# Substitutions in a minibinder against a thioredoxin domain-containing protein

The target was a thioredoxin domain-containing protein from Rothmandenesvirinae.

Target sequence: MIQKHNKESLKQTLQEHAEVVVRFTAEWCGPCKAFAPAFNEVATDANNNGITFLVIDADANPDITAEYGVRGLPSVLFFIHGQVVGRVAGAMTAEKFREVVSKQFNR

Starting binder sequence: NFEELKKEVKALLKELNKKVEAAEEADDPDAAELFKKYQDKRFDVREIEVKAKKAGDEGSPEMKELKERLRKIRKELNEILN

Backbone model:
């Protein structure tokens, strides 16, 4: 499930869902545009139905972006029970991203 | 003043973004490095904007420090663009 979030809805999502993946992006970020299809492919994979996938615009959400120390885009943060358990930076293929997601959540 | 300095810095960022986009379209091997420079400055300016809203007072020590940071960014952007 892919949703665009702000600070309040991110906080609520992290409370409600055990396994959350958050992608930080921005309109000015060319690599972010290149990564989006791979992210969406993995996010809609039936094997990942228990994982919540979110997208946050770093420009629209500077407080969230700063809170999690995001200074490179694209960045993906992985949460278990509201705690960051991992992060990766840079665009990657759907195949590589699928491997990363599986590893972060021990699937 | 802070708002005028911010406008100047944002104009330079827009120029740098155009160079990044052109380098990416041309598959220039230096595009990734140029993007990283743009990205770093963009995040620095966003941080300054957020802090300035919280500070509020033009004459405060915090605002004076934020202006100095913008002047430094302006200098660095001019160096990158020239």
């Amino acid at each position: 499930m892919i949703q665009k979030h702000n600070k309040e809805s991110l906080k609520q999502t992290l409370q409600e869902h055990a396994e959350v993946v958050v992608r930080f992006t921005a309109e000015w970020c060319g690599p972010c545009k290149a990564f989006a299809p791979a992210f969406n492919e993995v996010a809609t994979d039936a094997n990942n139905n228990g994982i919540t996938f979110l997208v946050i615009d770093a420009d629209a959400n500077p407080d969230i972006t700063a809170e999690y120390g995001v200074r490179g885009l694209p960045s993906v943060l992985f949460f278990i029970h509201g705690q960051v358990v991992g992060r990766v930076a840079g665009a990657m293929t759907a195949e590589k991203f699928r491997e990363v997601v599986s590893k972060q959540f021990n699937r | 003043n802070f708002e005028e300095l911010k406008k100047e810095v944002k104009a330079l960022l827009k120029e740098l973004n155009k160079k990044v986009e052109a380098a990416e379209e041309a598959d220039d091997p230096d595009a990734a490095e140029l993007f990283k420079k743009y990205q770093d400055k963009r995040f620095d300016v966003r941080e300054i904007e957020v802090k300035a809203k919280k500070a509020g007072d033009e004459g405060s020590p915090e605002m004076k420090e934020l202006k100095e940071r913008l002047r430094k960014i302006r200098k660095e952007l001019n160096e990158i663009l020239n």

All structures and binding outcomes here were predicted, and none was measured experimentally.

## F43Y and R46I

On the binder's second helix, F43 lay against target W28, A58, T65, R71 and L73, while R46 touched target P62 and hydrogen-bonded to the D59 backbone. Predicted binding was weaker with both replaced. The mutant had no reliable pose, and neither substitution could yet be blamed.

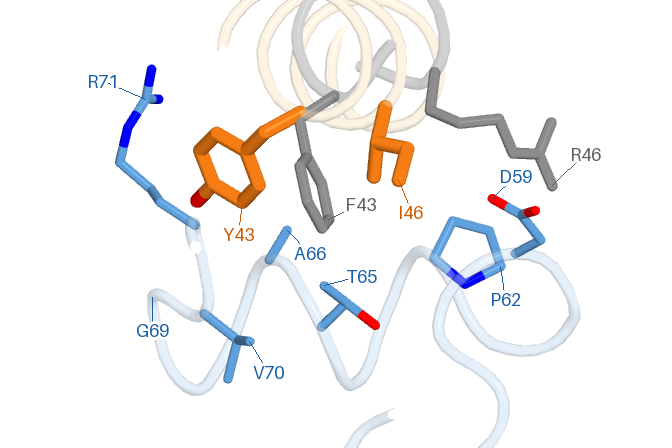
F43Y and R46I near target D59, P62, T65 and R71, with old side chains gray, new ones orange and target residues blue. Each close-up shows one of several predicted models, with close polar atoms joined by dashes; some don't hold up in repeat predictions, and the text doesn't count them.

## E24D and R42A

Binder E24, on the first helix, grazed target G30 and P31. R42, on the second, rested against target W28 and formed a salt bridge with D59. Predicted affinity fell sharply, and the binder could not be placed with confidence. Losing the arginine's contacts was a plausible cause, although E24D may have contributed.

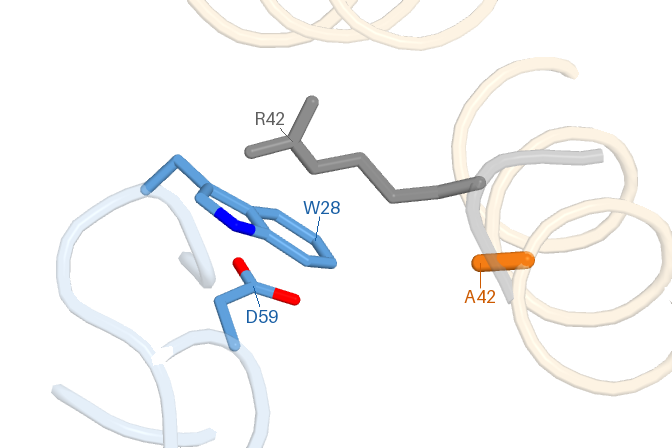
R42A beside target W28 and D59.

## R46I

Alone, this substitution replaced the arginine that met target P62 and the D59 backbone. It was predicted to be beneficial, and the mutant became the parent sequence. I46 kept the P62 contact, binder F43 gained target V70, and binder E47 paired with target R71. A compact hydrophobic side chain probably suited the proline ring well enough to offset the lost hydrogen bond.

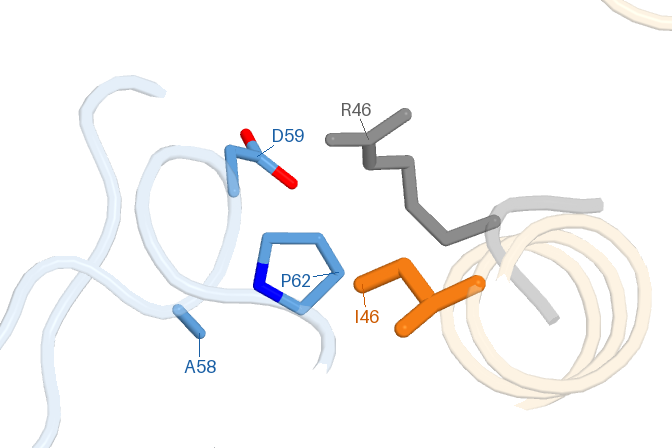
R46I with target A58, D59 and P62.

## N17H and R42H

Binder N17, on the first helix, only brushed target W28, while R42 contacted W28 and D59. Predicted binding was much stronger, and both substitutions were carried forward. Both histidines packed against W28, with H17 hydrogen-bonding to its backbone and H42 to W28 and D59. Rings offering both a flat face and polar atoms seemed to suit this tryptophan, though their separate contributions were unresolved.

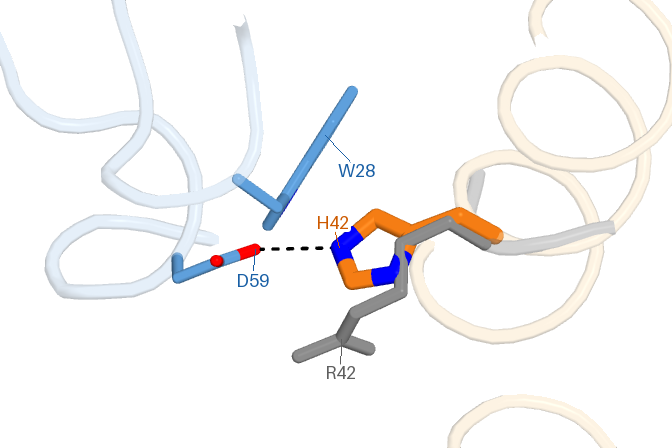
R42H next to target W28 and D59.

## F35Y

Binder F35, on the second helix, covered target W28, C29 and P31. Predicted affinity fell with tyrosine, which retained only W28. The added hydroxyl may have displaced the ring from this largely nonpolar patch.

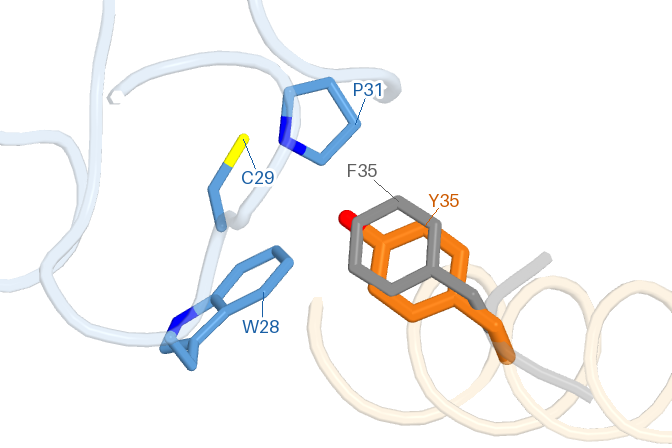
F35Y with target W28, C29 and P31.

## K10R and H42Y

Binder K10, on the first helix, had no persistent target contact, whereas H42 hydrogen-bonded to target W28 and D59. The pair was predicted to be deleterious. R10 also made no lasting contact. Y42 kept the W28 packing and D59 bond but lost the bond to W28, and binder F43 left target A58. The larger ring was therefore the likelier cause.

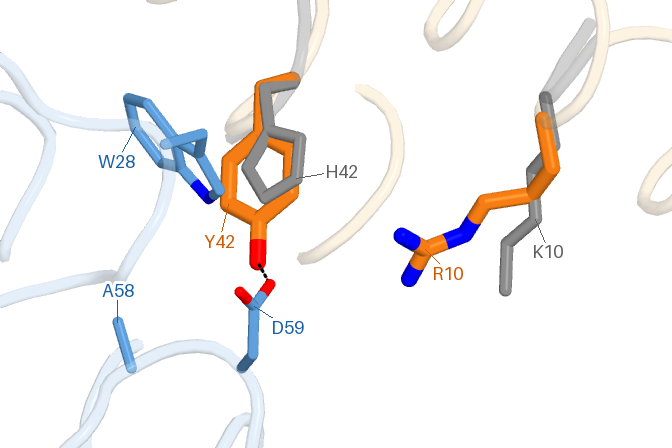
H42Y and K10R, shown with target W28, A58 and D59.

## F43L

In the parent sequence, F43 reached target W28, A58, T65 and the V70–L73 loop. Leucine left predicted binding about the same and was not retained. L43 touched only R71 and G72, and the H17 hydrogen bond and E47 salt bridge disappeared, although binder V50 gained target D63. These contacts did not readily explain the tolerance.

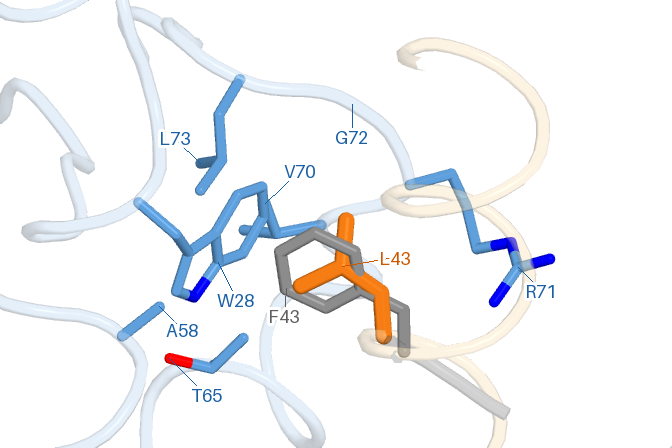
F43L amid target W28, A58, T65 and V70–L73.

## F35M and D44I

Binder F35 lay over target W28, C29 and P31, and D44, also on the second helix, formed a salt bridge with target R71. Predicted binding was weaker. M35 merely grazed W28, I44 made no stable contact, and binder H42 lost its bond to W28. Either the missing ring or the missing charge could have mattered.

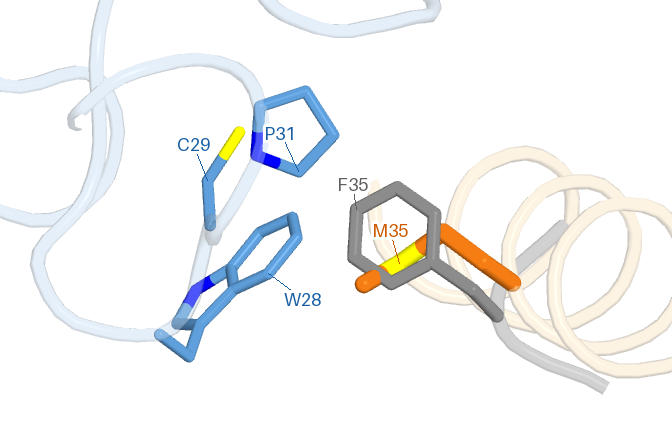
F35M beside target W28, C29 and P31.

## F35L

Leucine replaced the binder ring that spanned target W28, C29 and P31. Predicted affinity fell. L35 held W28 and P31 but missed C29, and the bond from binder H42 to W28 was lost. Hydrophobicity alone appeared insufficient here without the shape of phenylalanine.

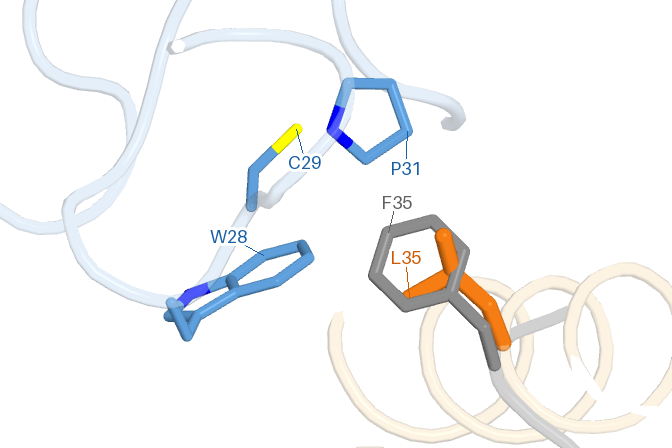
F35L against target W28, C29 and P31.

## F43Y

This mutant added only a hydroxyl to the binder ring lying among target W28, A58, T65 and V70–L73. The substitution was predicted to be strongly deleterious, and no dependable pose emerged. The site may have lacked room or a bonding partner for the hydroxyl, which could also explain the earlier result for F43Y with R46I.

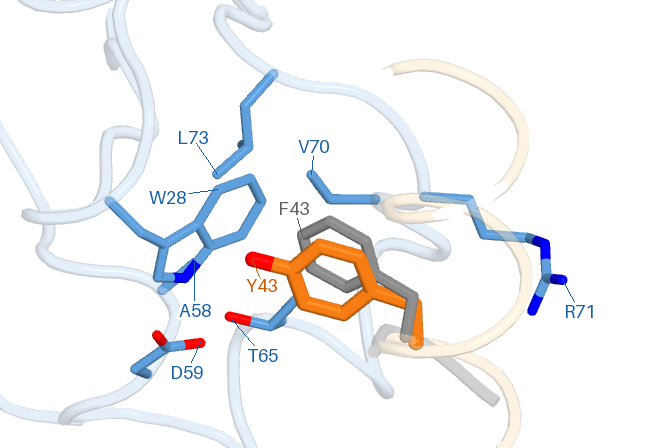
F43Y with target W28, A58, D59, T65, V70, R71 and L73.

## H17V and D44W

Binder H17 packed against target W28 and bonded to its backbone, while D44 paired with target R71. Predicted binding was weaker. V17 and W44 only skimmed those respective partners, and binder H42 no longer bonded to W28. Neither new side chain could reproduce the polar interaction it replaced, so both may have contributed.

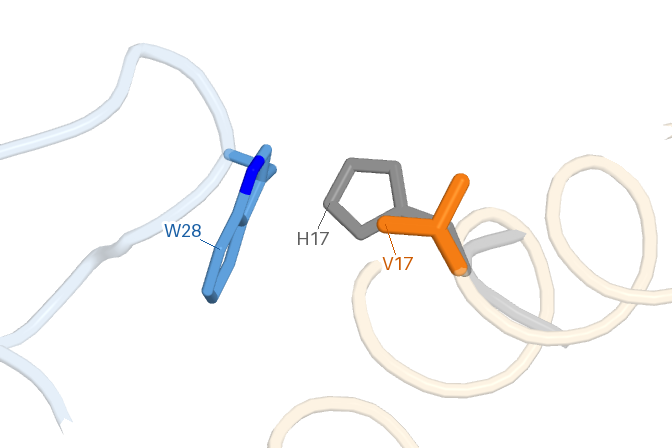
H17V near target W28.

## D44E and V50L

Both substitutions lengthened side chains on the binder's second helix, where D44 met target R71 and V50 sat against target P62 and A66. Predicted affinity dropped steeply. E44 made no persistent contact despite keeping the charge, and L50 retained only P62. Extra length may have spoiled the fit at either site.

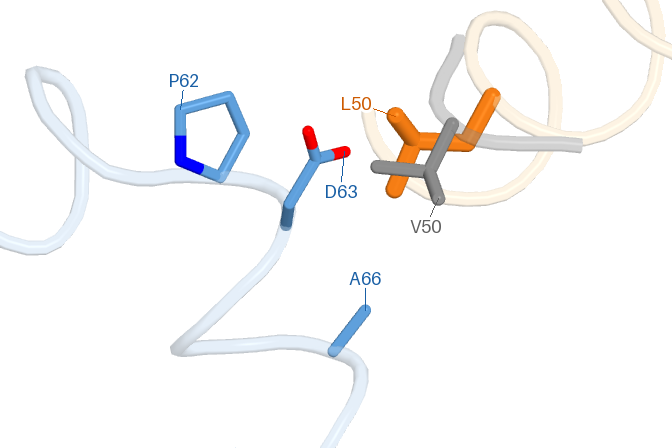
V50L with target P62, D63 and A66.

## F43V

Valine replaced the binder phenylalanine that bridged target W28, A58, T65 and V70–L73. Predicted binding was far weaker, and the mutant's placement was uncertain. Unlike leucine, valine was perhaps too short to reach the loop, and its branching close to the backbone is less favorable in a helix.

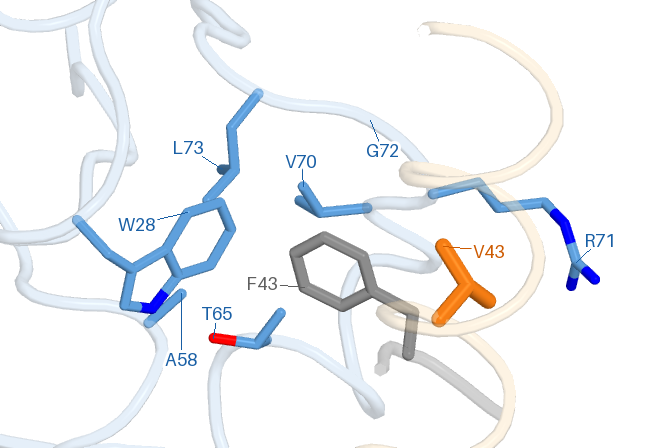
F43V among target W28, A58, T65 and V70–L73.

## F43R and V50I

Binder F43 occupied the site between target W28 and the V70–L73 loop, and V50 touched target P62 and A66. Together the substitutions were predicted to be highly deleterious, leaving no trustworthy pose. A positive charge near target R71 was a plausible problem, but the effect of I50 could not be separated.

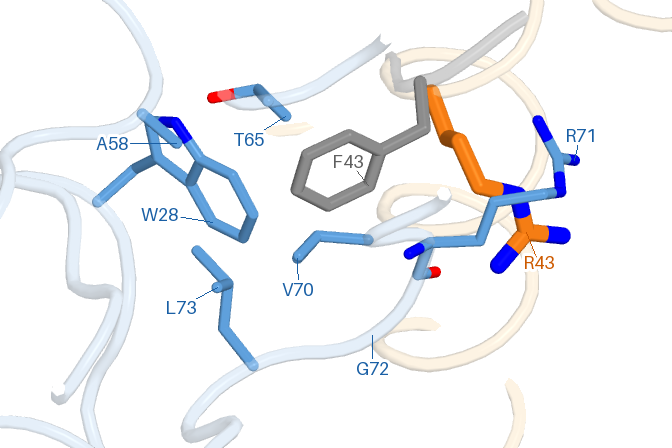
F43R, overlaid on the parent pose, with target W28, A58, T65 and V70–L73.

## V50F

An aromatic ring replaced the small binder side chain resting on target P62 and A66. Predicted affinity fell markedly. F50 contacted D63, A66 and E67 but left P62, and binder H17 lost its bond to the target W28 backbone. The bulk may have shifted the binder enough to disturb that distant contact.

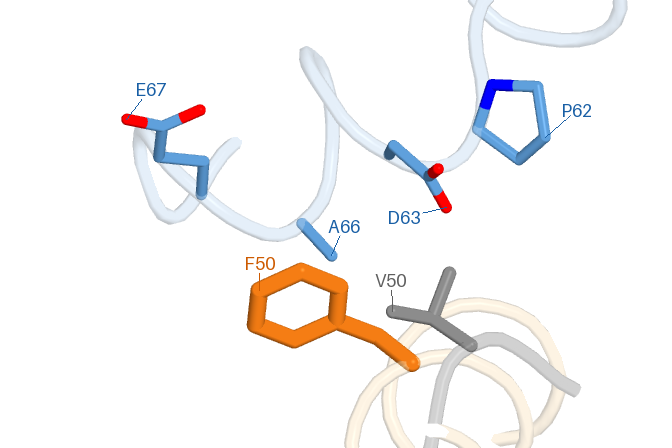
V50F along target P62, D63, A66 and E67.

## V50M

Methionine offered a longer, flexible alternative to the binder valine on target P62 and A66. Predicted binding was again much weaker. M50 kept both contacts and added D63, so lost packing did not explain the result. With the other mutants at this position, it suggested limited room against the target helix.

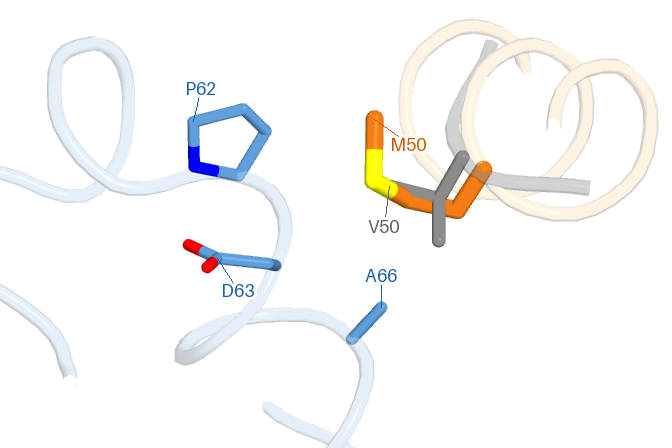
M50 in the V50M mutant, with target P62, D63 and A66.

## Y38N

Binder Y38, on the second helix, packed against target W28. Predicted affinity rose with asparagine, and this mutant became the parent sequence. N38 scarcely reached W28, but binder I46 gained target A58 and T65, and binder K53 formed a salt bridge with target D63. Meanwhile, binder H42 lost D59 and F43 lost A58. Removing the ring may have let the helix settle more favorably.

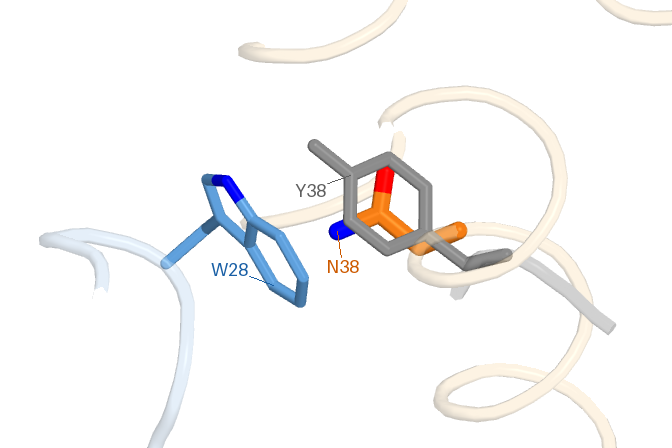
Y38N beside target W28.

## H42R

Binder H42 now packed against and hydrogen-bonded to target W28. Restoring arginine was predicted to be neutral, and histidine was kept. R42 preserved the packing without that bond or its original salt bridge to target D59. Packing thus seemed the main role here, hinting that H17 supplied much of the earlier gain, although the background had changed.

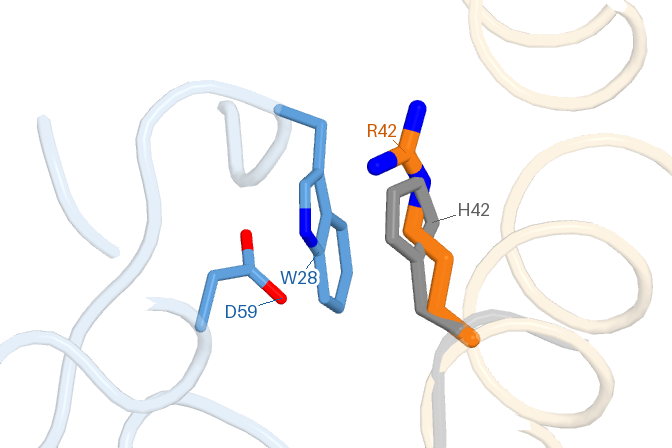
H42R with target W28 and D59.

## F43E and I46Y

Binder F43 contacted target W28, T65 and V70–L73, while I46 lay against target A58, P62 and T65. Predicted binding was far weaker, and no convincing pose was found. Burying a carboxylate at 43, crowding position 46, or both could have been responsible.

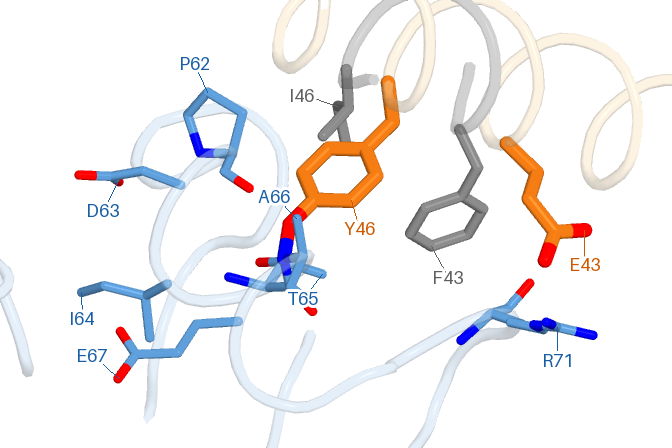
I46Y and F43E near target P62–E67 and R71.

## The final design

The best design carried N17H, Y38N, R42H and R46I. Its predicted binding was much stronger than that of the starting sequence, and its interface was modelled with confidence.

Final binder sequence: NFEELKKEVKALLKELHKKVEAAEEADDPDAAELFKKNQDKHFDVIEIEVKAKKAGDEGSPEMKELKERLRKIRKELNEILN

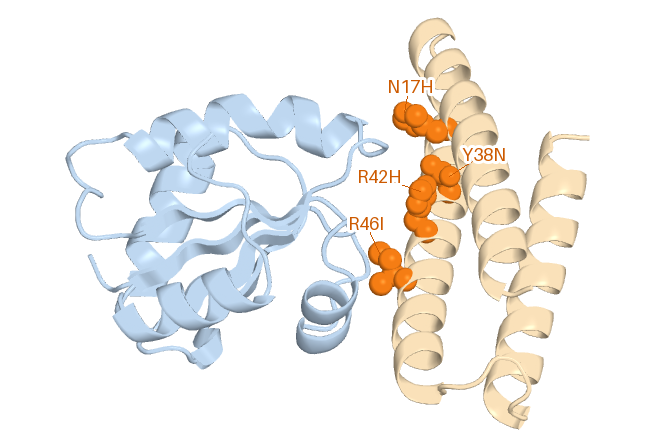
The final complex, with the target pale blue, the binder pale orange and the substituted side chains as orange spheres.

## What the predictions favored

The predictions favored surrounding target W28 with histidine at binder position 17, phenylalanine at 35, and histidine or arginine at 42, while asparagine was preferred to tyrosine at 38. Binder Q39, never varied, also packed there and bonded to the target L73 backbone.

Beside the target's V70–L73 loop, binder position 43 suited a sizeable nonpolar side chain, either phenylalanine or leucine. Around target P62, compact hydrophobic residues were favored, with isoleucine at 46 and valine at 50. Salt bridges completed the modelled interface, joining binder D44 and E47 to target R71 and binder K53 to target D63, although none was tested in isolation.

The predictions argued against tyrosine or leucine at 35, tyrosine or valine at 43, and side chains larger than valine at 50. Charge at 43, alanine or tyrosine at 42, and replacement of D44 also looked unfavorable, but appeared only alongside other substitutions.